# Mutating a minibinder against YceD

The target was the large ribosomal RNA subunit accumulation protein YceD from Methylococcaceae.

Target sequence: MPEHLPDAVDPIAFAEKRGHLVGRLAIGDLDRLAPMVKNPEGHVDLDLQFGKQGRLPLIEGRVAAQLVLECQCCLGPLEWNIDSKVRLGIVESVDAALLLPEDTEALIVEPDVEVLLADIVQDELLLAVPVIPQHDDCHLPGETPAPAEARRNPFASLADLKLKSTSEE

Starting minibinder: SSSEARRLKRLLIRMFLPAIQEARKLGLEDLAEELEEIKFEVMRDENMSEEEYKRRIYIIYSLLIELYEEERRRQ

Computed backbone of the complex, before any changes:
């Protein structure tokens, strides 16, 4: 029997009614995660309780998956198991996100805009994937790469990338 | 102190995810690629100050708002 998971929720409204989502999503259906793994036939398990703590809407629960990643050292399969506890305060601004308790991470939403369940789940999984997937005993021959010197101010460059539509597009 | 810096680092990293997604949704692949690279640089950085994390959080948030506004303009 398939789980009856909605595609999208209004997270504030769903928290008001204390909605609860339990089920699984196929990795192959996750457009941001699937390209990063070698096992698109696998599944992600989720158990997400929406609710409120005081006036703070929040999501609590778990997201779990057994991923097969590509080892950057040997290019072979790397098993990567995720079992993440979720505690997300639902806020509408960065200022509010900065005021959340230390144990509560932020889901920043726009007012009256639904959020895809797959996006909530993929965010948690993407945060748990290592920067450089590799086996513990695997290393590349030769020196540690001398990467290009880290840009000293990459965010100055990003601030200059302010989104410009071509005039009158 | 240092736990606050780690909290701010996680918030910053988390905010890159919707920004990258929106950039790709809008077909802005060069921007999405640059955001991915900056996100990885942040993830590897172990010595950034709380003040610098906060500054970067506001920058990425401003970008995210611009991406949402561009999405609305395209109907």
């Amino acid at each position: 029997m398939p789980e009856h998971l909605p595609d999208a929720v209004d997270p504030i409204a769903f928290a008001e009614k204390r909605g609860h989502l339990v089920g699984r999503l196929a990795i192959g259906d996750l457009d941001r995660l699937a390209p990063m793994v070698k096992n698109p036939e696998g599944h992600v398990d989720l158990d997400l309780q929406f609710g409120k703590q005081g006036r703070l809407p929040l999501i609590e629960g778990r997201v779990a998956a057994q991923l097969v990643l590509e080892c950057q050292c040997c290019l072979g399969p790397l098993e990567w198991n995720i079992d993440s506890k979720v505690r997300l305060g639902i806020v509408e601004s960065v200022d509010a996100a900065l005021l959340l308790p230390e144990d509560t991470e932020a889901l920043i939403v726009e007012p009256d805009v639904e959020v895809l369940l797959a996006d909530i789940v993929q965010d948690e999984l993407l945060l748990a994937v290592p920067v450089i997937p590799q086996h513990d005993d695997c290393h590349l021959p030769g020196e540690t790469p001398a990467p290009a010197e880290a840009r000293r101010n990459p965010f100055a460059s990003l601030a200059d990338l302010k989104l410009k539509s071509t005039s009158e597009e | 102190s240092s736990s606050e810096a780690r909290r701010l680092k996680r918030l910053l990293i988390r905010m890159f995810l919707p920004a990258i997604q929106e950039a790709r949704k809008l077909g802005l692949e060069d921007l999405a690629e640059e955001l991915e690279e900056i996100k990885f640089e942040v993830m590897r950085d172990e010595n950034m100050s709380e003040e610098e994390y906060k500054r970067r959080i506001y920058i990425i948030y401003s970008l995210l708002i611009e991406l949402y506004e561009e999405e609305r303009r395209r109907q």

All structures and binding effects were computed rather than measured.

## 1. Y61E + E70R

In the binder's third helix, Y61 rested against target V94, while E70 had no lasting partner. Y61E + E70R had a roughly neutral influence on predicted binding, and the starting design was kept.

E61 stayed against V94 and hydrogen-bonded to its backbone, while R70 reached target S165 and E169. These gains may have been offset by binder E4 approaching the similarly charged target E102.

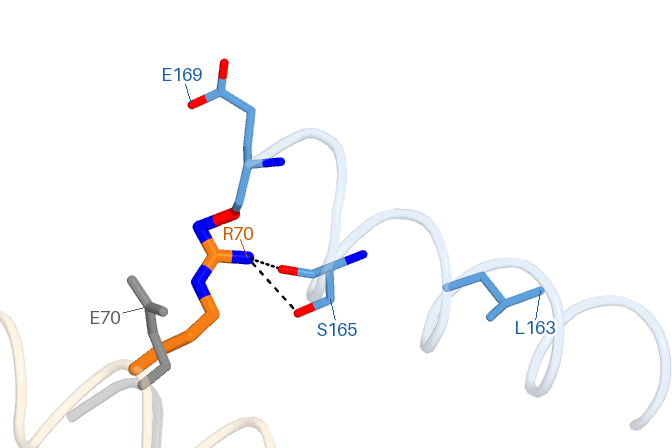
E70R beside target L163, S165 and E169, with the old side chain gray, the new one orange and target residues blue. In every panel, a dashed line is a polar contact in that particular model; some don't hold up in repeat predictions, and the text doesn't count them.

## 2. L31F + E34A

On the second helix, L31 grazed target L158 and L161, and E34 lay against L161 while hydrogen-bonding to target S157. With L31F + E34A, binding was expected to stay about level, so neither mutation was retained.

The larger F31 settled onto both leucines, but A34 lost the hydrogen bond. One contact was plausibly traded for another.

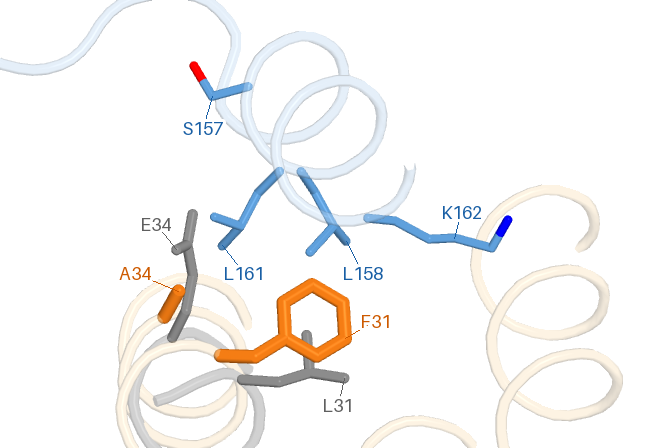
L31F + E34A near target S157, L158, L161 and K162.

## 3. M15F + Y58E

M15 in the first helix touched target V94 and I108. Y58 in the third covered target V94 and L98 and hydrogen-bonded to D95. The M15F + Y58E variant was predicted to engage the target far less strongly than the best design so far, and was dropped.

F15 kept methionine's partners, but E58 lost all of tyrosine's. A short, charged side chain probably suited this hydrophobic patch poorly, although F15 may have shared the blame.

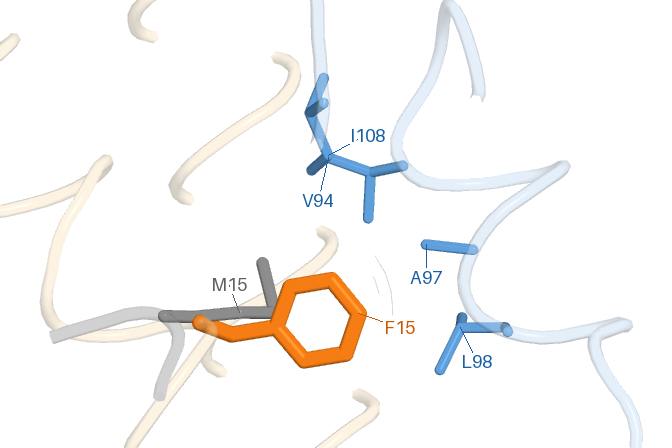
M15F among target V94, A97, L98 and I108.

## 4. L35V + R56K

L35 in the second helix leaned on target L158, and R56 in the third lay against target F155. For L35V + R56K, predicted binding deteriorated, and the pair was discarded.

K56 still met F155, but the shorter V35 hardly reached L158, suggesting that length mattered there. The first helix also lost contacts with target A97, L98 and L127.

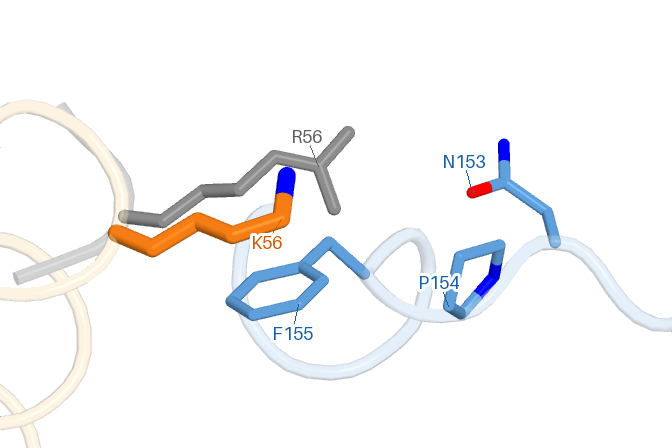
R56K beside target N153, P154 and F155.

## 5. R7K + Y61L

R7 in the first helix hydrogen-bonded to the backbone of target L98 and touched E102, while Y61 sat against target V94. R7K + Y61L strongly disfavored binding in the prediction and was rejected.

K7 found no stable partner, L61 only brushed V94, and binder Y58 lost target L98. Loosening several neighboring contacts at once may explain the drop, which could not be assigned to either mutation alone.

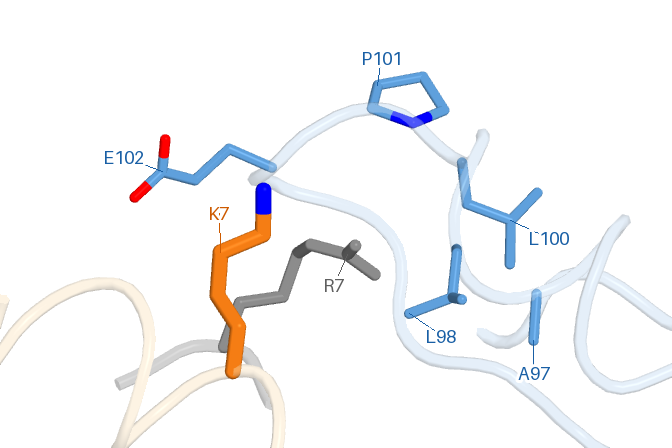
R7K near target A97, L98, L100, P101 and E102.

## 6. L28I + E66D

L28, in a binder loop, made no persistent contact, and E66 on the third helix touched target K162. After L28I + E66D, binding was expected to remain about the same, and the starting design stayed in place.

Neither new residue held onto the target, so the contact with K162 appeared dispensable.

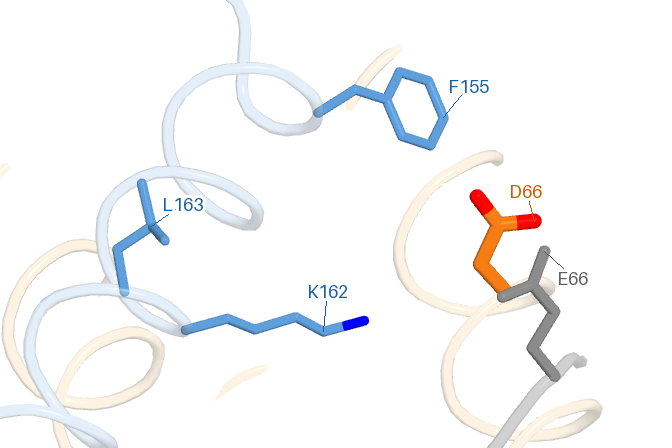
E66D near target F155, K162 and L163.

## 7. L67I + R72Y

Late in the third helix, L67 had no regular partner, while R72 formed a salt bridge with target E110. The L67I + R72Y variant was modelled to bind about as strongly as the best design so far, and was set aside.

Neither replacement engaged the target, and binder Y68 also left E110. That site apparently contributed little in this arrangement.

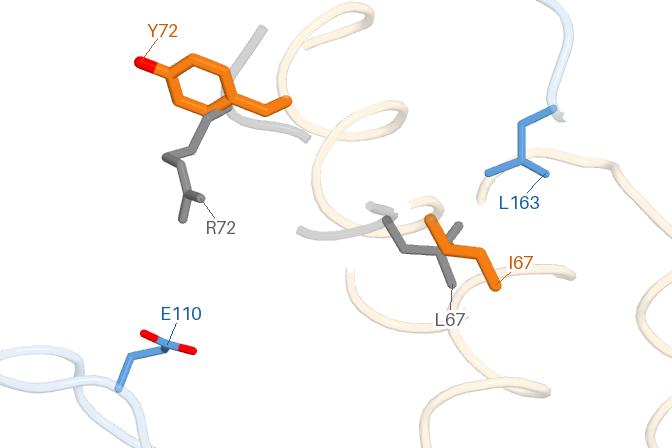
R72Y + L67I with target E110 and L163.

## 8. L28F + R44K

Loop residue L28 had no firm contact, whereas R44 on the second helix rested on target V131. With L28F + R44K, predicted binding persisted essentially unchanged, and the pair was not kept.

Neither new side chain found a lasting partner. The binder repositioned, gaining contacts through its F16 and L31 while losing others along its third helix, perhaps an even exchange.

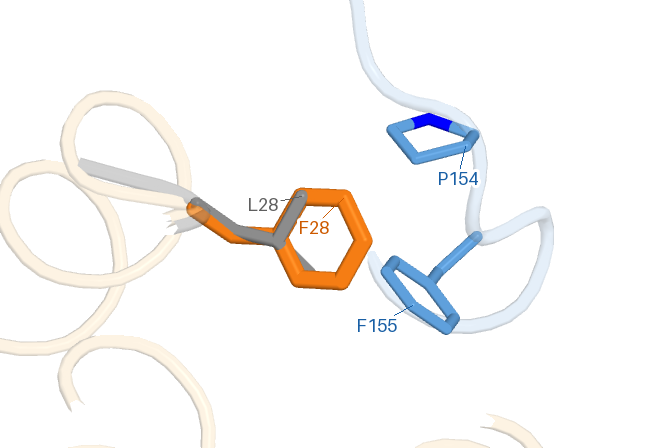
L28F near target P154 and F155, with the old binder superimposed on the new pose.

## 9. R7K + Y68R

R7 bonded to the backbone of target L98, and Y68 in the third helix lay against target E110. R7K + Y68R favored predicted binding and became the best design so far.

K7 hydrogen-bonded to the backbones of target L98 and L100, while R68 formed a salt bridge with E110. Both pairings suited a positive side chain, and either could have helped. R7K had also appeared in the much poorer design 5, so its effect could not be judged apart from its companion.

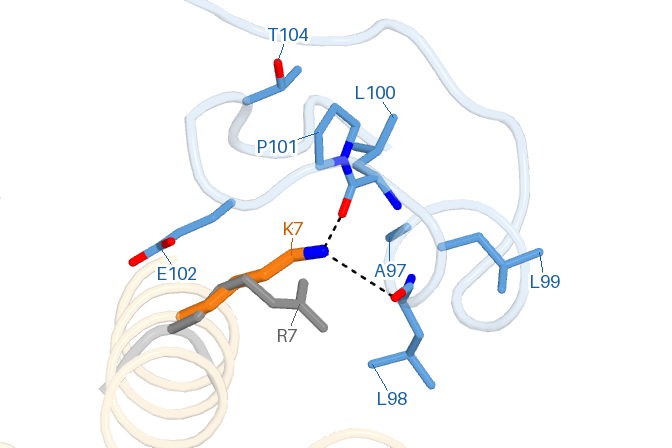
R7K beside the target stretch from A97 to E102, and T104.

## 10. M15F + E34L

In the updated binder, M15 touched target I108, and E34 skimmed target P154 and S157. With M15F + E34L added, binding was expected to decrease, so both were left out.

F15 reached target V94 as well as I108, but L34 made only glancing contacts. Binder I57 lost V94, and R68 lost its salt bridge. Both designs containing F15 fared worse, hinting that a rigid ring fitted less well than flexible methionine, though it was never tested alone.

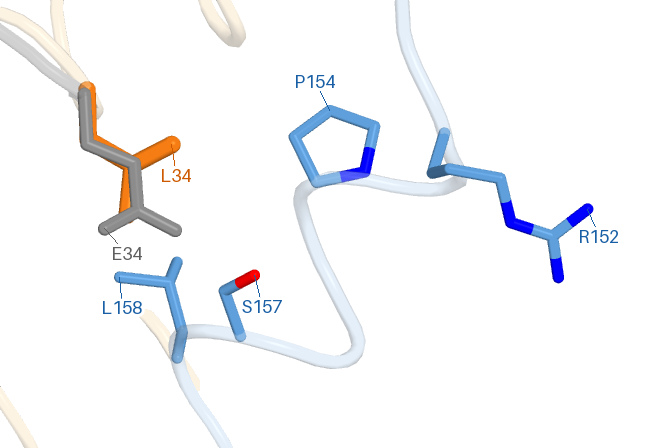
E34L near target R152, P154, S157 and L158.

## 11. R44H + I59V

R44 now only brushed target V131, as third-helix I59 did target L158. The R44H + I59V variant was predicted to bind about as well as the best design so far, and was not adopted.

H44 had no consistent partner. The binder moved on the target, bringing V59 against target S157, D160 and L161, but the rearrangement offered no evident advantage.

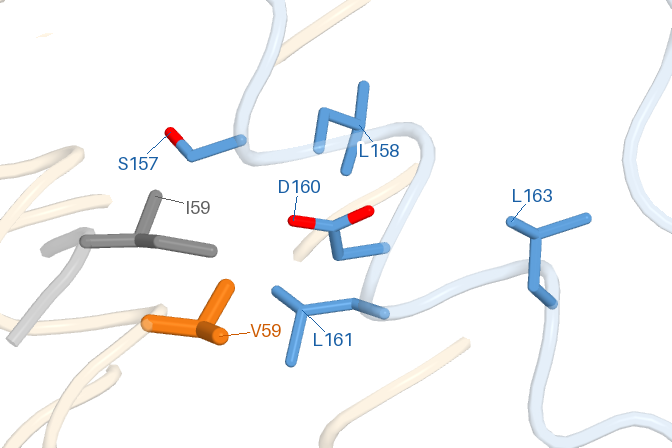
I59V among target S157, L158, D160, L161 and L163.

## 12. L17M + R44L

L17 in the first helix contacted target D123, L126 and L127, while R44 lay at the edge of target V131. For L17M + R44L, predicted binding improved, making this the best design so far.

M17 kept only D123, but L44 nestled against target V131 and I132. Leucine plausibly matched this nonpolar pair better than arginine, lysine or histidine had, although its contribution was not isolated. Binder K7 also gained a hydrogen bond to the backbone of target T104, and M15 regained target V94.

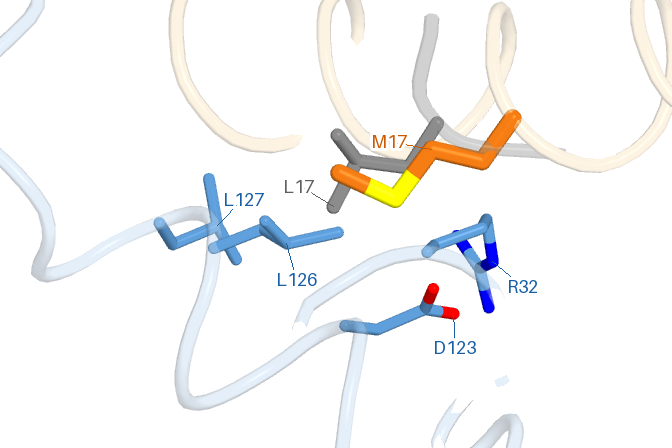
L17M beside target R32, D123, L126 and L127.

## 13. L28F + I38R

L28 still lacked a partner, while I38 on the second helix sat against target P154 and L158. L28F + I38R had little influence on predicted binding and was not carried forward.

F28 remained unengaged. R38 met target F155 instead, as binder I59 lost that residue, so one side chain may have substituted for another.

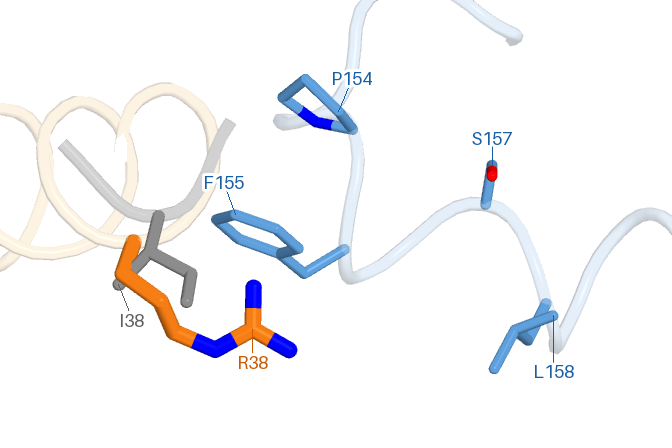
I38R near target P154, F155, S157 and L158.

## 14. Q21M + I38R

Q21 on the first helix hydrogen-bonded to target D119, and I38 touched target P154 and L158. With Q21M + I38R, binding was expected to hold roughly steady, and design 12 was retained.

M21 gave up the hydrogen bond but lay against target R32, possibly compensating. R38 only grazed target F155.

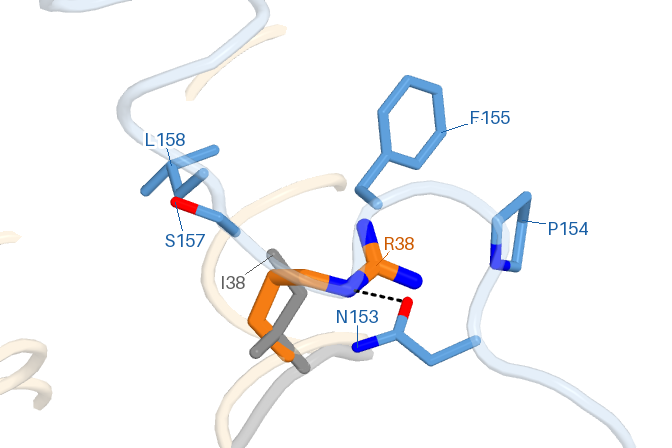
I38R beside target N153, P154, F155, S157 and L158.

## 15. E29Y + I38R

E29 in the second helix had no enduring contact, unlike I38 with target P154 and L158. The E29Y + I38R variant was computed to engage the target about as strongly as the best design so far, and was passed over.

Neither new residue made a stable contact, and binder R56 and I59 both lost target F155. The contacts did not explain why this cost so little.

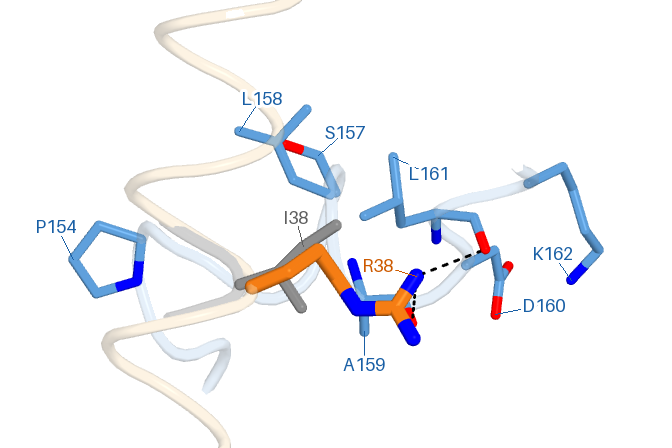
I38R near target P154 and the stretch from S157 to K162.

## 16. R10I + Q21D

R10 in the first helix touched target L127 and formed a salt bridge with E105, while Q21 bonded to target D119. For R10I + Q21D, predicted binding deteriorated, and the pair was rejected.

I10 still touched E105 but could not pair with its charge. D21 placed a negative charge near target D31 and D119, a likely repulsion that neutral glutamine and methionine had avoided. Binder K7 also lost two backbone partners, target P101 and T104.

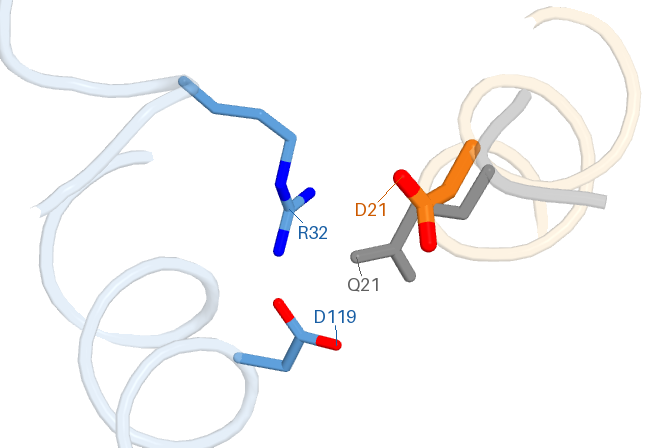
Q21D beside target R32 and D119.

## What the predictions favored

Design 12 was the best overall, carrying R7K + L17M + R44L + Y68R, and its interface was predicted with confidence.

Final sequence: SSSEARKLKRLLIRMFMPAIQEARKLGLEDLAEELEEIKFEVMLDENMSEEEYKRRIYIIYSLLIELREEERRRQ

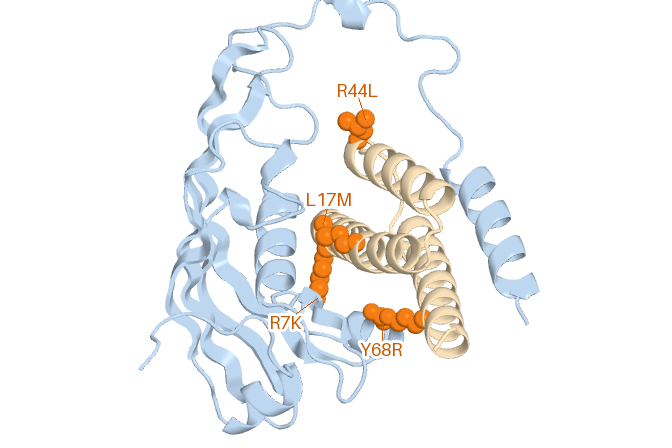
The final complex, with the target pale blue, the binder pale orange and the mutated side chains as orange spheres.

The predictions favored positive side chains facing the target's acidic residues: binder R10 and R14 at E105, R14 at E124, and R68 at E110. Binder K7 supplied hydrogen bonds to the backbone of the target's L100–T104 loop, and a neutral residue at binder position 21 suited the area around target D119.

They also favored covering three hydrophobic patches. Binder M15, I57, Y58 and Y61 gathered around target V94. Binder F40, M43 and L44 covered target V131, with L44 extending to I132. Binder L35 met target L158, while R56 and I59 met F155. Binder positions 28 and 38 tolerated the replacements tried.

Because mutations came in pairs, the warnings remained inferences. The predictions argued against acidic residues at binder positions 21 and 58, phenylalanine at 15, leucine at 61, shortening L35 and removing the charge of R10.